# Substitutions in a minibinder against a Cardiobacterium DUF306 domain-containing protein

Target sequence: MKKTSQTVGLMTALLLAACQSGASDALKITDDHGNSPQHGGEWILVAGQVKGKTLNVQDGKITLKQDKDAFTGISAINHYRVPVKIRGNTIEHPDEPPTTTLMAGPMEAMRLESDYLEAMRVVNNLKREGDQLTISGDGIELQFRPAR

Starting binder: SAWSRREPPPPNAMILTIYGNRVRLAANFADPEAIEELRELLRDAYPDQVEELEDEDGDPHRGTFTVDLPDRDAINEFEARMRLFRAKVVARQ

Modelled complex:
């Protein structure tokens, strides 16, 4: 079943339009055999630990897509862009700062979003094993699965 | 300009950029009175921390600010306050 969230798609397009020159052709996270996910490179967060705190991923949908020079997606409520450079399994954070939109939502979703975005600014490692993507570093472990 | 401006936010939106303990807030509202309200809110709540950046076009529907905040909790509180401000502006339109 396809989810048809028009609000999510519109906000993603607005942020990505500023940074989206070639974004649909951006590098995709590959597995150990160089295979790309069949769904076009979008991932959904299914579990996370941030410095001893378990993320309540049921409080909002968090997505991640690798564009050319950034991770982008929905952080429960808002669209985000975190500039990164991927070198093998290493995530580097260039001087370009992260950005986010500022829509309001339920308190629990806002807390999840804040914790996720804070983590994404400091993670330094990623590993894909088939349909599991793990992003980690600095006491953080985030587990993703492909978006449908 | 070599220091190219970022694309403005879509109407009735705000975009936050985080530079460590400094944030940059870019706002675009259909109602130009909302920008004046935002300006006053920021000056009242963050009087020695906020600076408004010059708008080359002078567009009354837009405002860009930096705010120096002491720690992550202050940034989280700033984000929450801005989300509520936007929600209030949008609800009355």
């Amino acid at each position: 079943m396809k989810k048809t969230s028009q609000t999510v798609g519109l906000m993603t397009a607005l942020l990505l339009a500023a940074c989206q020159s070639g974004a649909s052709d951006a590098l995709k996270i590959t597995d150990d055999h160089g295979n790309s996910p069949q769904h076009g490179g979008e991932w959904i967060l299914v579990a996370g630990q941030v410095k001893g705190k378990t993320l309540n991923v049921q409080d909002g949908k968090i997505t991640l897509k690798q564009d050319k020079d950034a991770f982008t997606g929905i952080s429960a409520i808002n669209h985000y862009r975190v500039p990164v450079k991927i070198r093998g399994n290493t995530i580097e954070h260039p001087d370009e700062p992260p950005t986010t939109t500022l829509m309001a939502g339920p308190m629990e979703a806002m807390r999840l979003e804040s914790d996720y975005l804070e983590a994404m600014r400091v993670v330094n490692n990623l590993k894909r094993e088939g349909d599991q993507l793990t992003i980690s570093g600095d006491g953080i472990e985030l587990q993703f699965r492909p978006a449908r | 300009s070599a220091w190219s401006r970022r694309e403005p936010p879509p109407p009735n939106a705000m975009i936050l950029t985080i530079y460590g303990n400094r944030v940059r807030l870019a706002a675009n509202f259909a109602d130009p009175e909302a920008i004046e309200e935002l300006r006053e809110l920021l000056r009242d709540a963050y009087p020695d921390q906020v600076e408004e950046l010059e708008d080359e076009d002078g567009d009354p529907h837009r405002g860009t600010f930096t705010v120096d905040l002491p720690d992550r909790d202050a940034i989280n509180e700033f984000e929450a306050r801005m989300r509520l401000f936007r929600a209030k502006v949008v609800a009355r339109q």

All structures and binding effects here are computed, and would need confirming by experiment.

## Step 1: T17A

What does T17A do in the binder's first strand?

Result: It is predicted to boost binding and becomes the baseline. Threonine rests against the target's P97 and T99, while alanine keeps only P97 as the binder shifts. A smaller side chain may let the strand settle more comfortably.

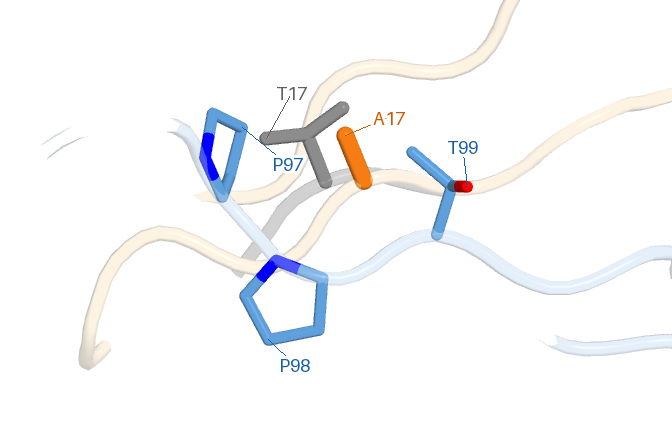
T17A beside target P97, P98 and T99, with the old side chain gray, the new one orange and target residues blue. Here and below, any dashes link polar atoms that lie close in one sampled model; the text goes by what most predictions agree on, which may be fewer bonds.

## Step 2: A17G

What if A17G removes that side chain altogether?

Result: The substitution is predicted to diminish binding, so A17 stays. Glycine loses the packing against target P97 and only grazes P98 and T99. The binder moves, gaining salt bridges elsewhere, but its L16 no longer packs against target T100. Glycine's flexibility may also weaken the strand.

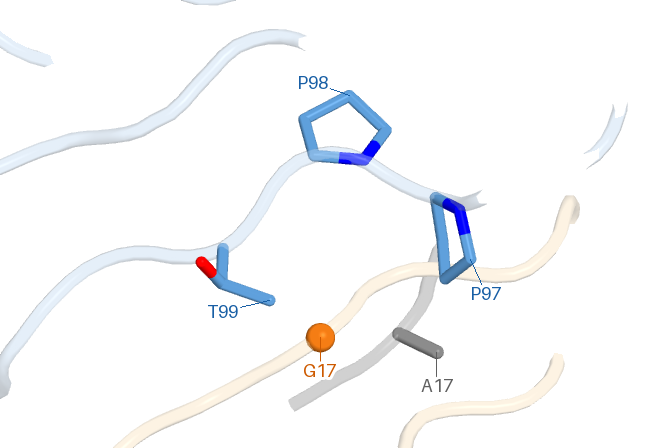
A17G with target P97, P98 and T99.

## Step 3: L16Y

How does the neighboring substitution L16Y fare?

Result: It is predicted to diminish binding sharply, and L16 is kept. Leucine lies against target T100 and L102, and its backbone hydrogen-bonds to that of T100. With tyrosine, the binder cannot be reliably placed, perhaps because the ring is too bulky for this strand pairing.

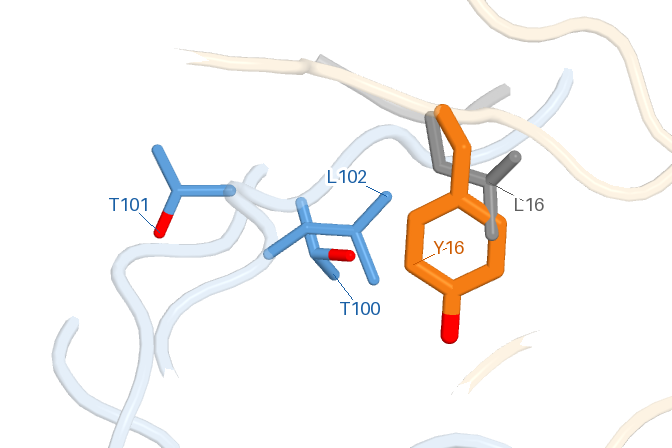
L16Y with target T100, T101 and L102.

## Step 4: M14S

What happens with M14S, on the same strand?

Result: Predicted binding is greatly diminished, leaving the baseline as it is. Methionine touches target L102, and their backbones share a hydrogen bond. The serine variant has no dependable bound arrangement, suggesting that L102 needs a sizable nonpolar partner.

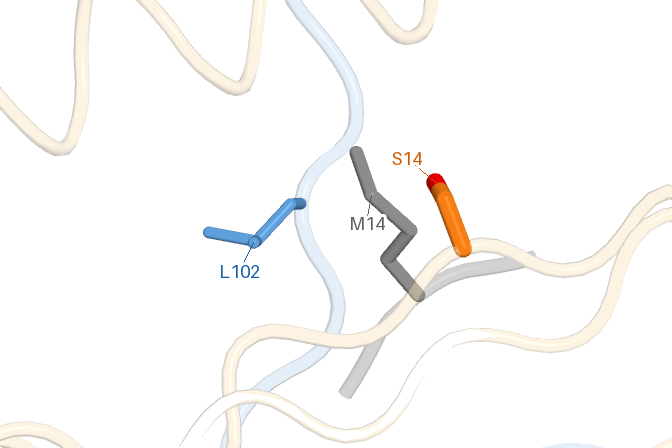
M14S laid onto the earlier design's pose, beside target L102.

## Step 5: P10R

What is the effect of P10R, in a binder loop?

Result: Binding is predicted to stay about the same, and P10 remains. Neither residue touches the target consistently, which may explain the indifference, although the binder shifts and its L16 loses packing against target T100.

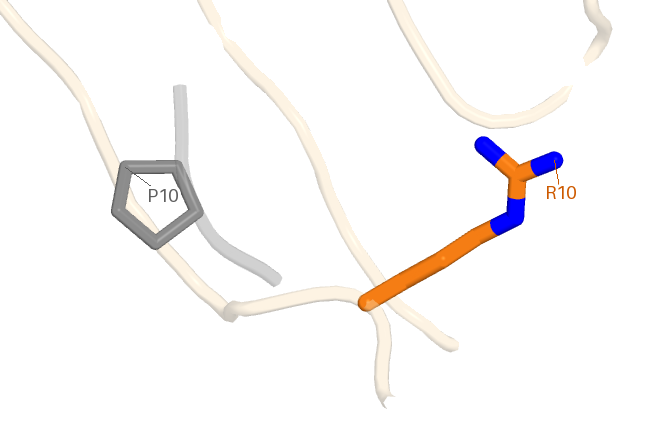
P10R, with the old binder laid onto the new pose and no target residue near enough to draw.

## Step 6: M14L and N76L

How do M14L in the first strand and N76L in the second helix act together?

Result: Predicted binding hardly changes, and neither is adopted. L14 preserves methionine's packing and backbone bond with target L102, consistent with a need for nonpolar bulk. N76 only brushes target S114, and L76 has no lasting contact. In the shifted pose, binder I15 meets target T101, while losses include the backbone bond from binder I18 to target P98.

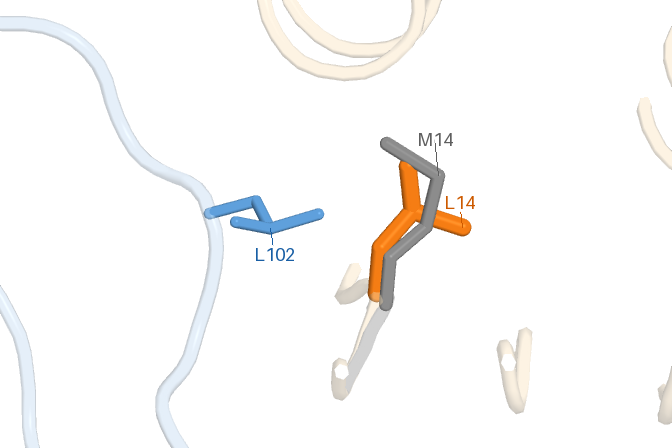
M14L with target L102.

## Step 7: Y19V and L25M

What about Y19V in the first strand with L25M in the second?

Result: Together they are predicted to diminish binding severely, so both are dropped. In the baseline, Y19 leans on target P97 and L25 scarcely reaches target L102. The variant's placement is uncertain. Aromatic rings often stack well on proline, so losing tyrosine may matter, but neither substitution is tested alone.

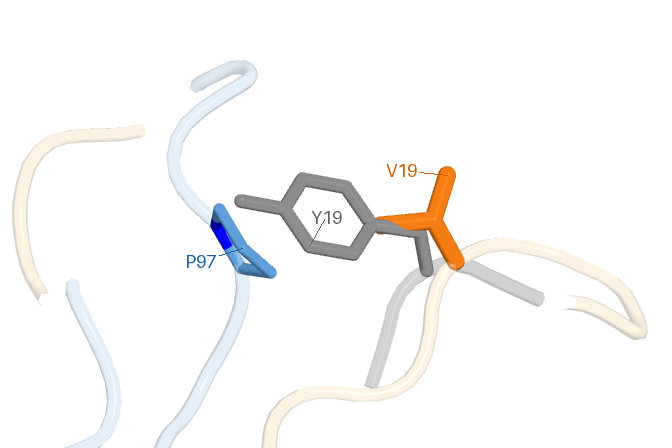
Y19V with target P97.

## Step 8: I15Y

How does the first strand respond to I15Y?

Result: This substitution is predicted to diminish binding greatly, and I15 stays. Isoleucine sits against target T99, whereas tyrosine leaves no trustworthy model of the complex. A compact, branched side chain probably fits the paired strands better.

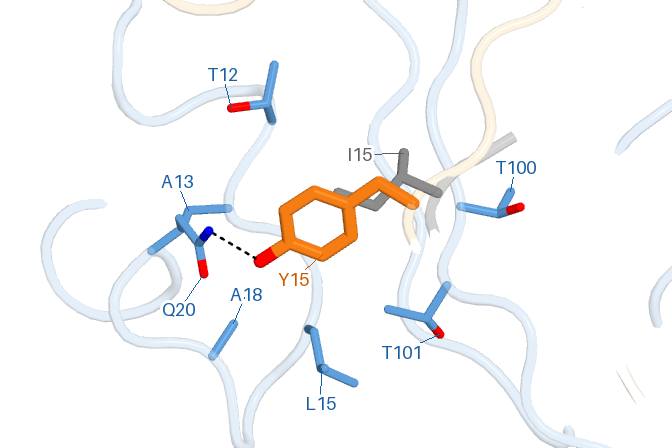
I15Y with target residues including A18, Q20, T100 and T101.

## Step 9: R5K and R72Q

What follows from R5K in a loop and R72Q in the second helix?

Result: The pair is predicted to boost binding and joins the baseline. Binder R72 lies near target R121, another positive charge. Glutamine instead hydrogen-bonds to R121 and rests against target E118, and the shifted binder brings its R86 onto target M103. Position 5 has no stable contact either way, so relief of repulsion is a likely explanation, though the two substitutions are not separated.

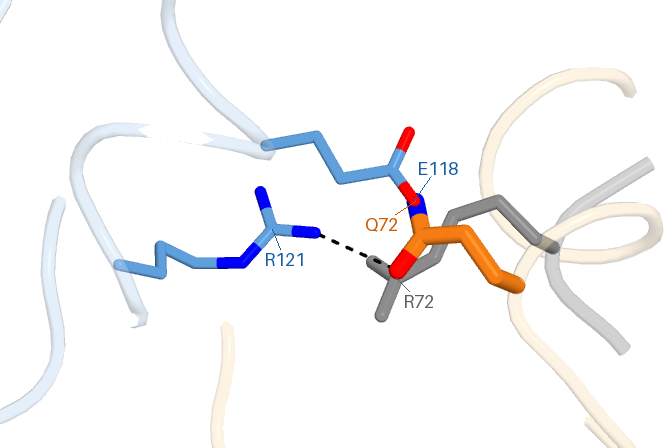
R72Q with target E118 and R121.

## Step 10: A87L

What does A87L do farther along that helix?

Result: Diminished binding is predicted, so A87 is retained. Alanine lightly touches target A104. Leucine finds no steady partner, and binder R86 loses target M103, hinting that extra bulk disturbs this end of the helix.

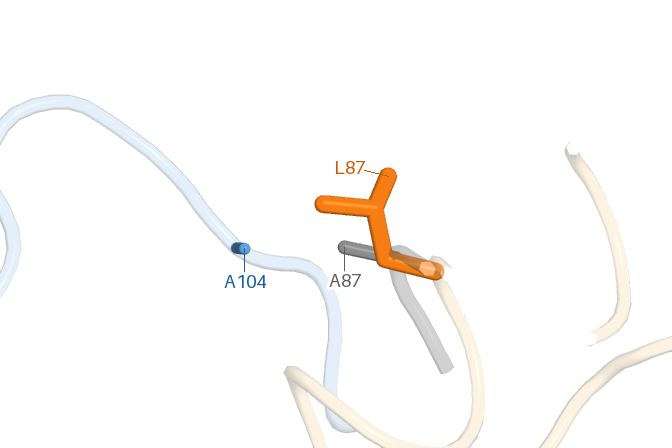
A87L with target A104.

## Step 11: A17D

Back on the first strand, how does A17D compare?

Result: It is predicted to diminish binding steeply, and alanine stays. Aspartate keeps the contact with target P97 and adds a hydrogen bond to T99, but binder Q72 loses its bond to target R121. Partly burying a charge may cost more than the new bond returns.

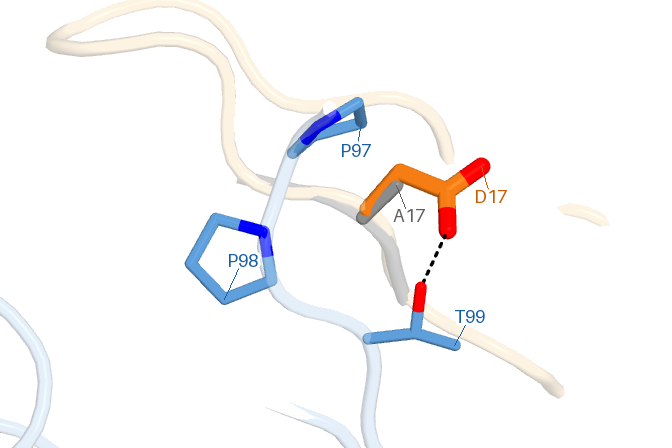
A17D with target P97, P98 and T99.

## Step 12: I15Y and M82I

What if I15Y is paired with M82I in the second helix?

Result: Predicted binding is much diminished, and neither is kept. The baseline's I15 and M82 contact target T99 and L102 respectively, while the variant cannot be positioned with confidence. I15Y alone behaves similarly, so the effect of M82I remains unclear.

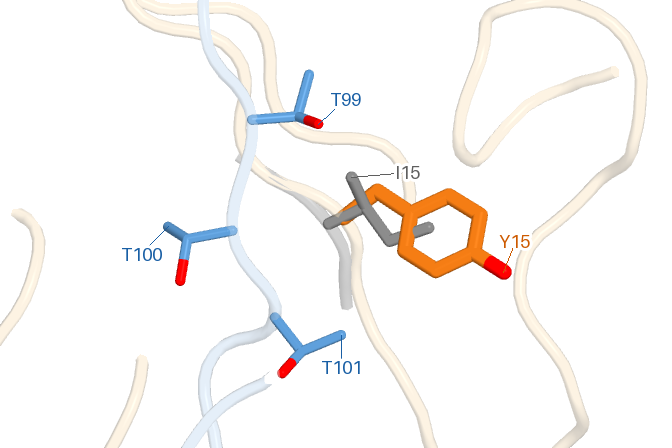
I15Y laid onto the earlier design's pose, with target T99, T100 and T101.

## Step 13: Q72E

How does Q72E, which adds a negative charge to the second helix, affect the design?

Result: It is predicted to diminish binding heavily, so Q72 remains. Glutamate gives up the hydrogen bond to target R121 and puts its charge near target E118. With both charges present on the target, either sign here probably meets repulsion, which neutral glutamine avoids.

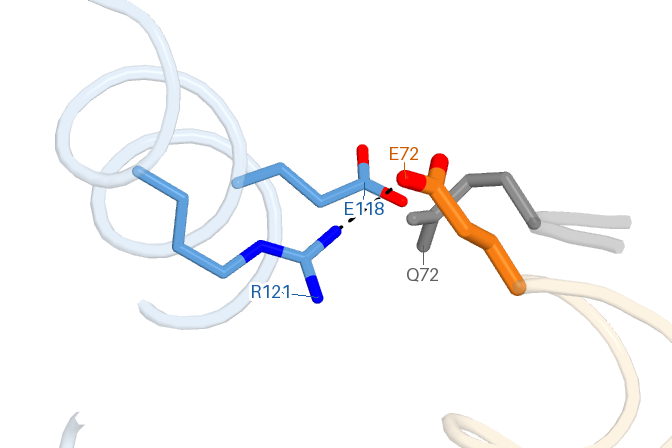
Q72E with target E118 and R121.

## Step 14: A80M

What comes of A80M, in the same helix?

Result: A boost in binding is predicted, and M80 enters the baseline. Alanine makes no consistent contact, but methionine reaches M107 and M110 on the target's helix. Covering this nonpolar patch appears to outweigh the lost contact between binder R86 and target M103.

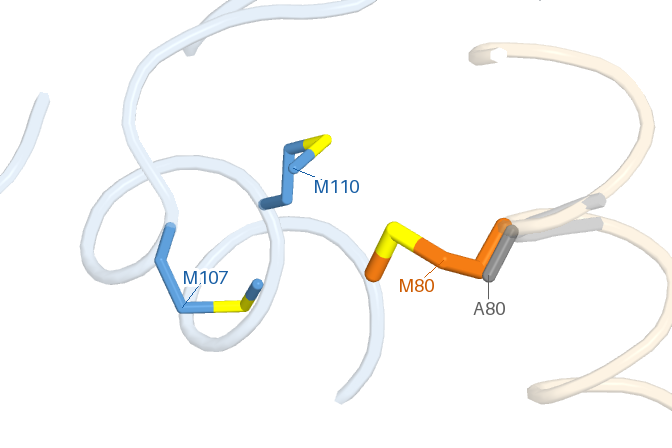
A80M with target M107 and M110.

## Step 15: R83K

What does R83K change, one helical turn along?

Result: It is predicted to boost binding and is carried forward. Like arginine, lysine lies against target L102, M103, A104 and M110 and forms a salt bridge with E113, so these contacts do not explain the gain. Nearby adjustments may contribute: binder N76 hydrogen-bonds to target S114 and binder R86 regains target M103, although binder I15 loses target T99.

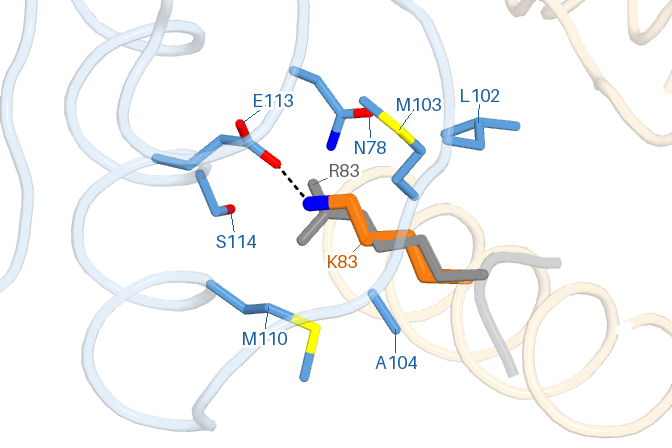
R83K with target residues including L102, M103, A104, M110 and E113.

## What does this target want from a binder?

The best-ranked design carries R5K, T17A, R72Q, A80M and R83K, which together are predicted to boost binding greatly over the start.

Final binder: SAWSKREPPPPNAMILAIYGNRVRLAANFADPEAIEELRELLRDAYPDQVEELEDEDGDPHRGTFTVDLPDQDAINEFEMRMKLFRAKVVARQ

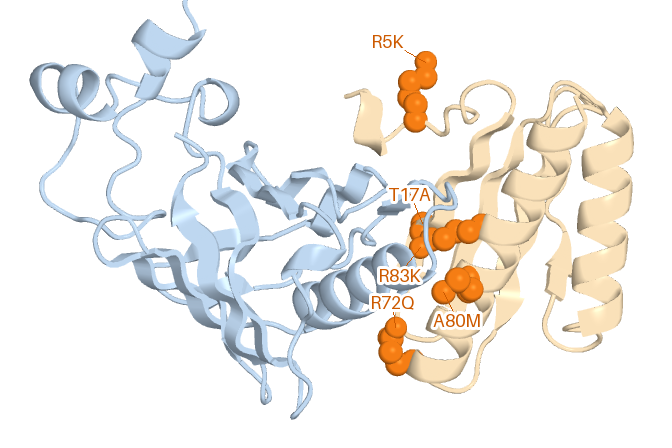
The final complex, with the target pale blue, the binder pale orange and side chains that differ from the start as orange spheres.

The predictions favor a binder strand whose positions 14, 16 and 18 form backbone hydrogen bonds with target L102, T100 and P98. Along it, they favor a substantial nonpolar residue at 14, isoleucine at 15 and leucine at 16, with alanine at 17 and possibly an aromatic ring at 19 against target P97.

On the binder's second helix, they favor neutral, polar glutamine at 72 beside target E118 and R121, methionine at 80 against target M107 and M110, and lysine at 83 to cross the nonpolar surface and pair with target E113. Binder N76 adds hydrogen bonds to target S114 and E118, though its importance is uncertain.

The predictions argue against serine at binder position 14, tyrosine at 15 or 16, glycine or aspartate at 17, a charge at 72 (especially a negative one), and leucine's added bulk at 87.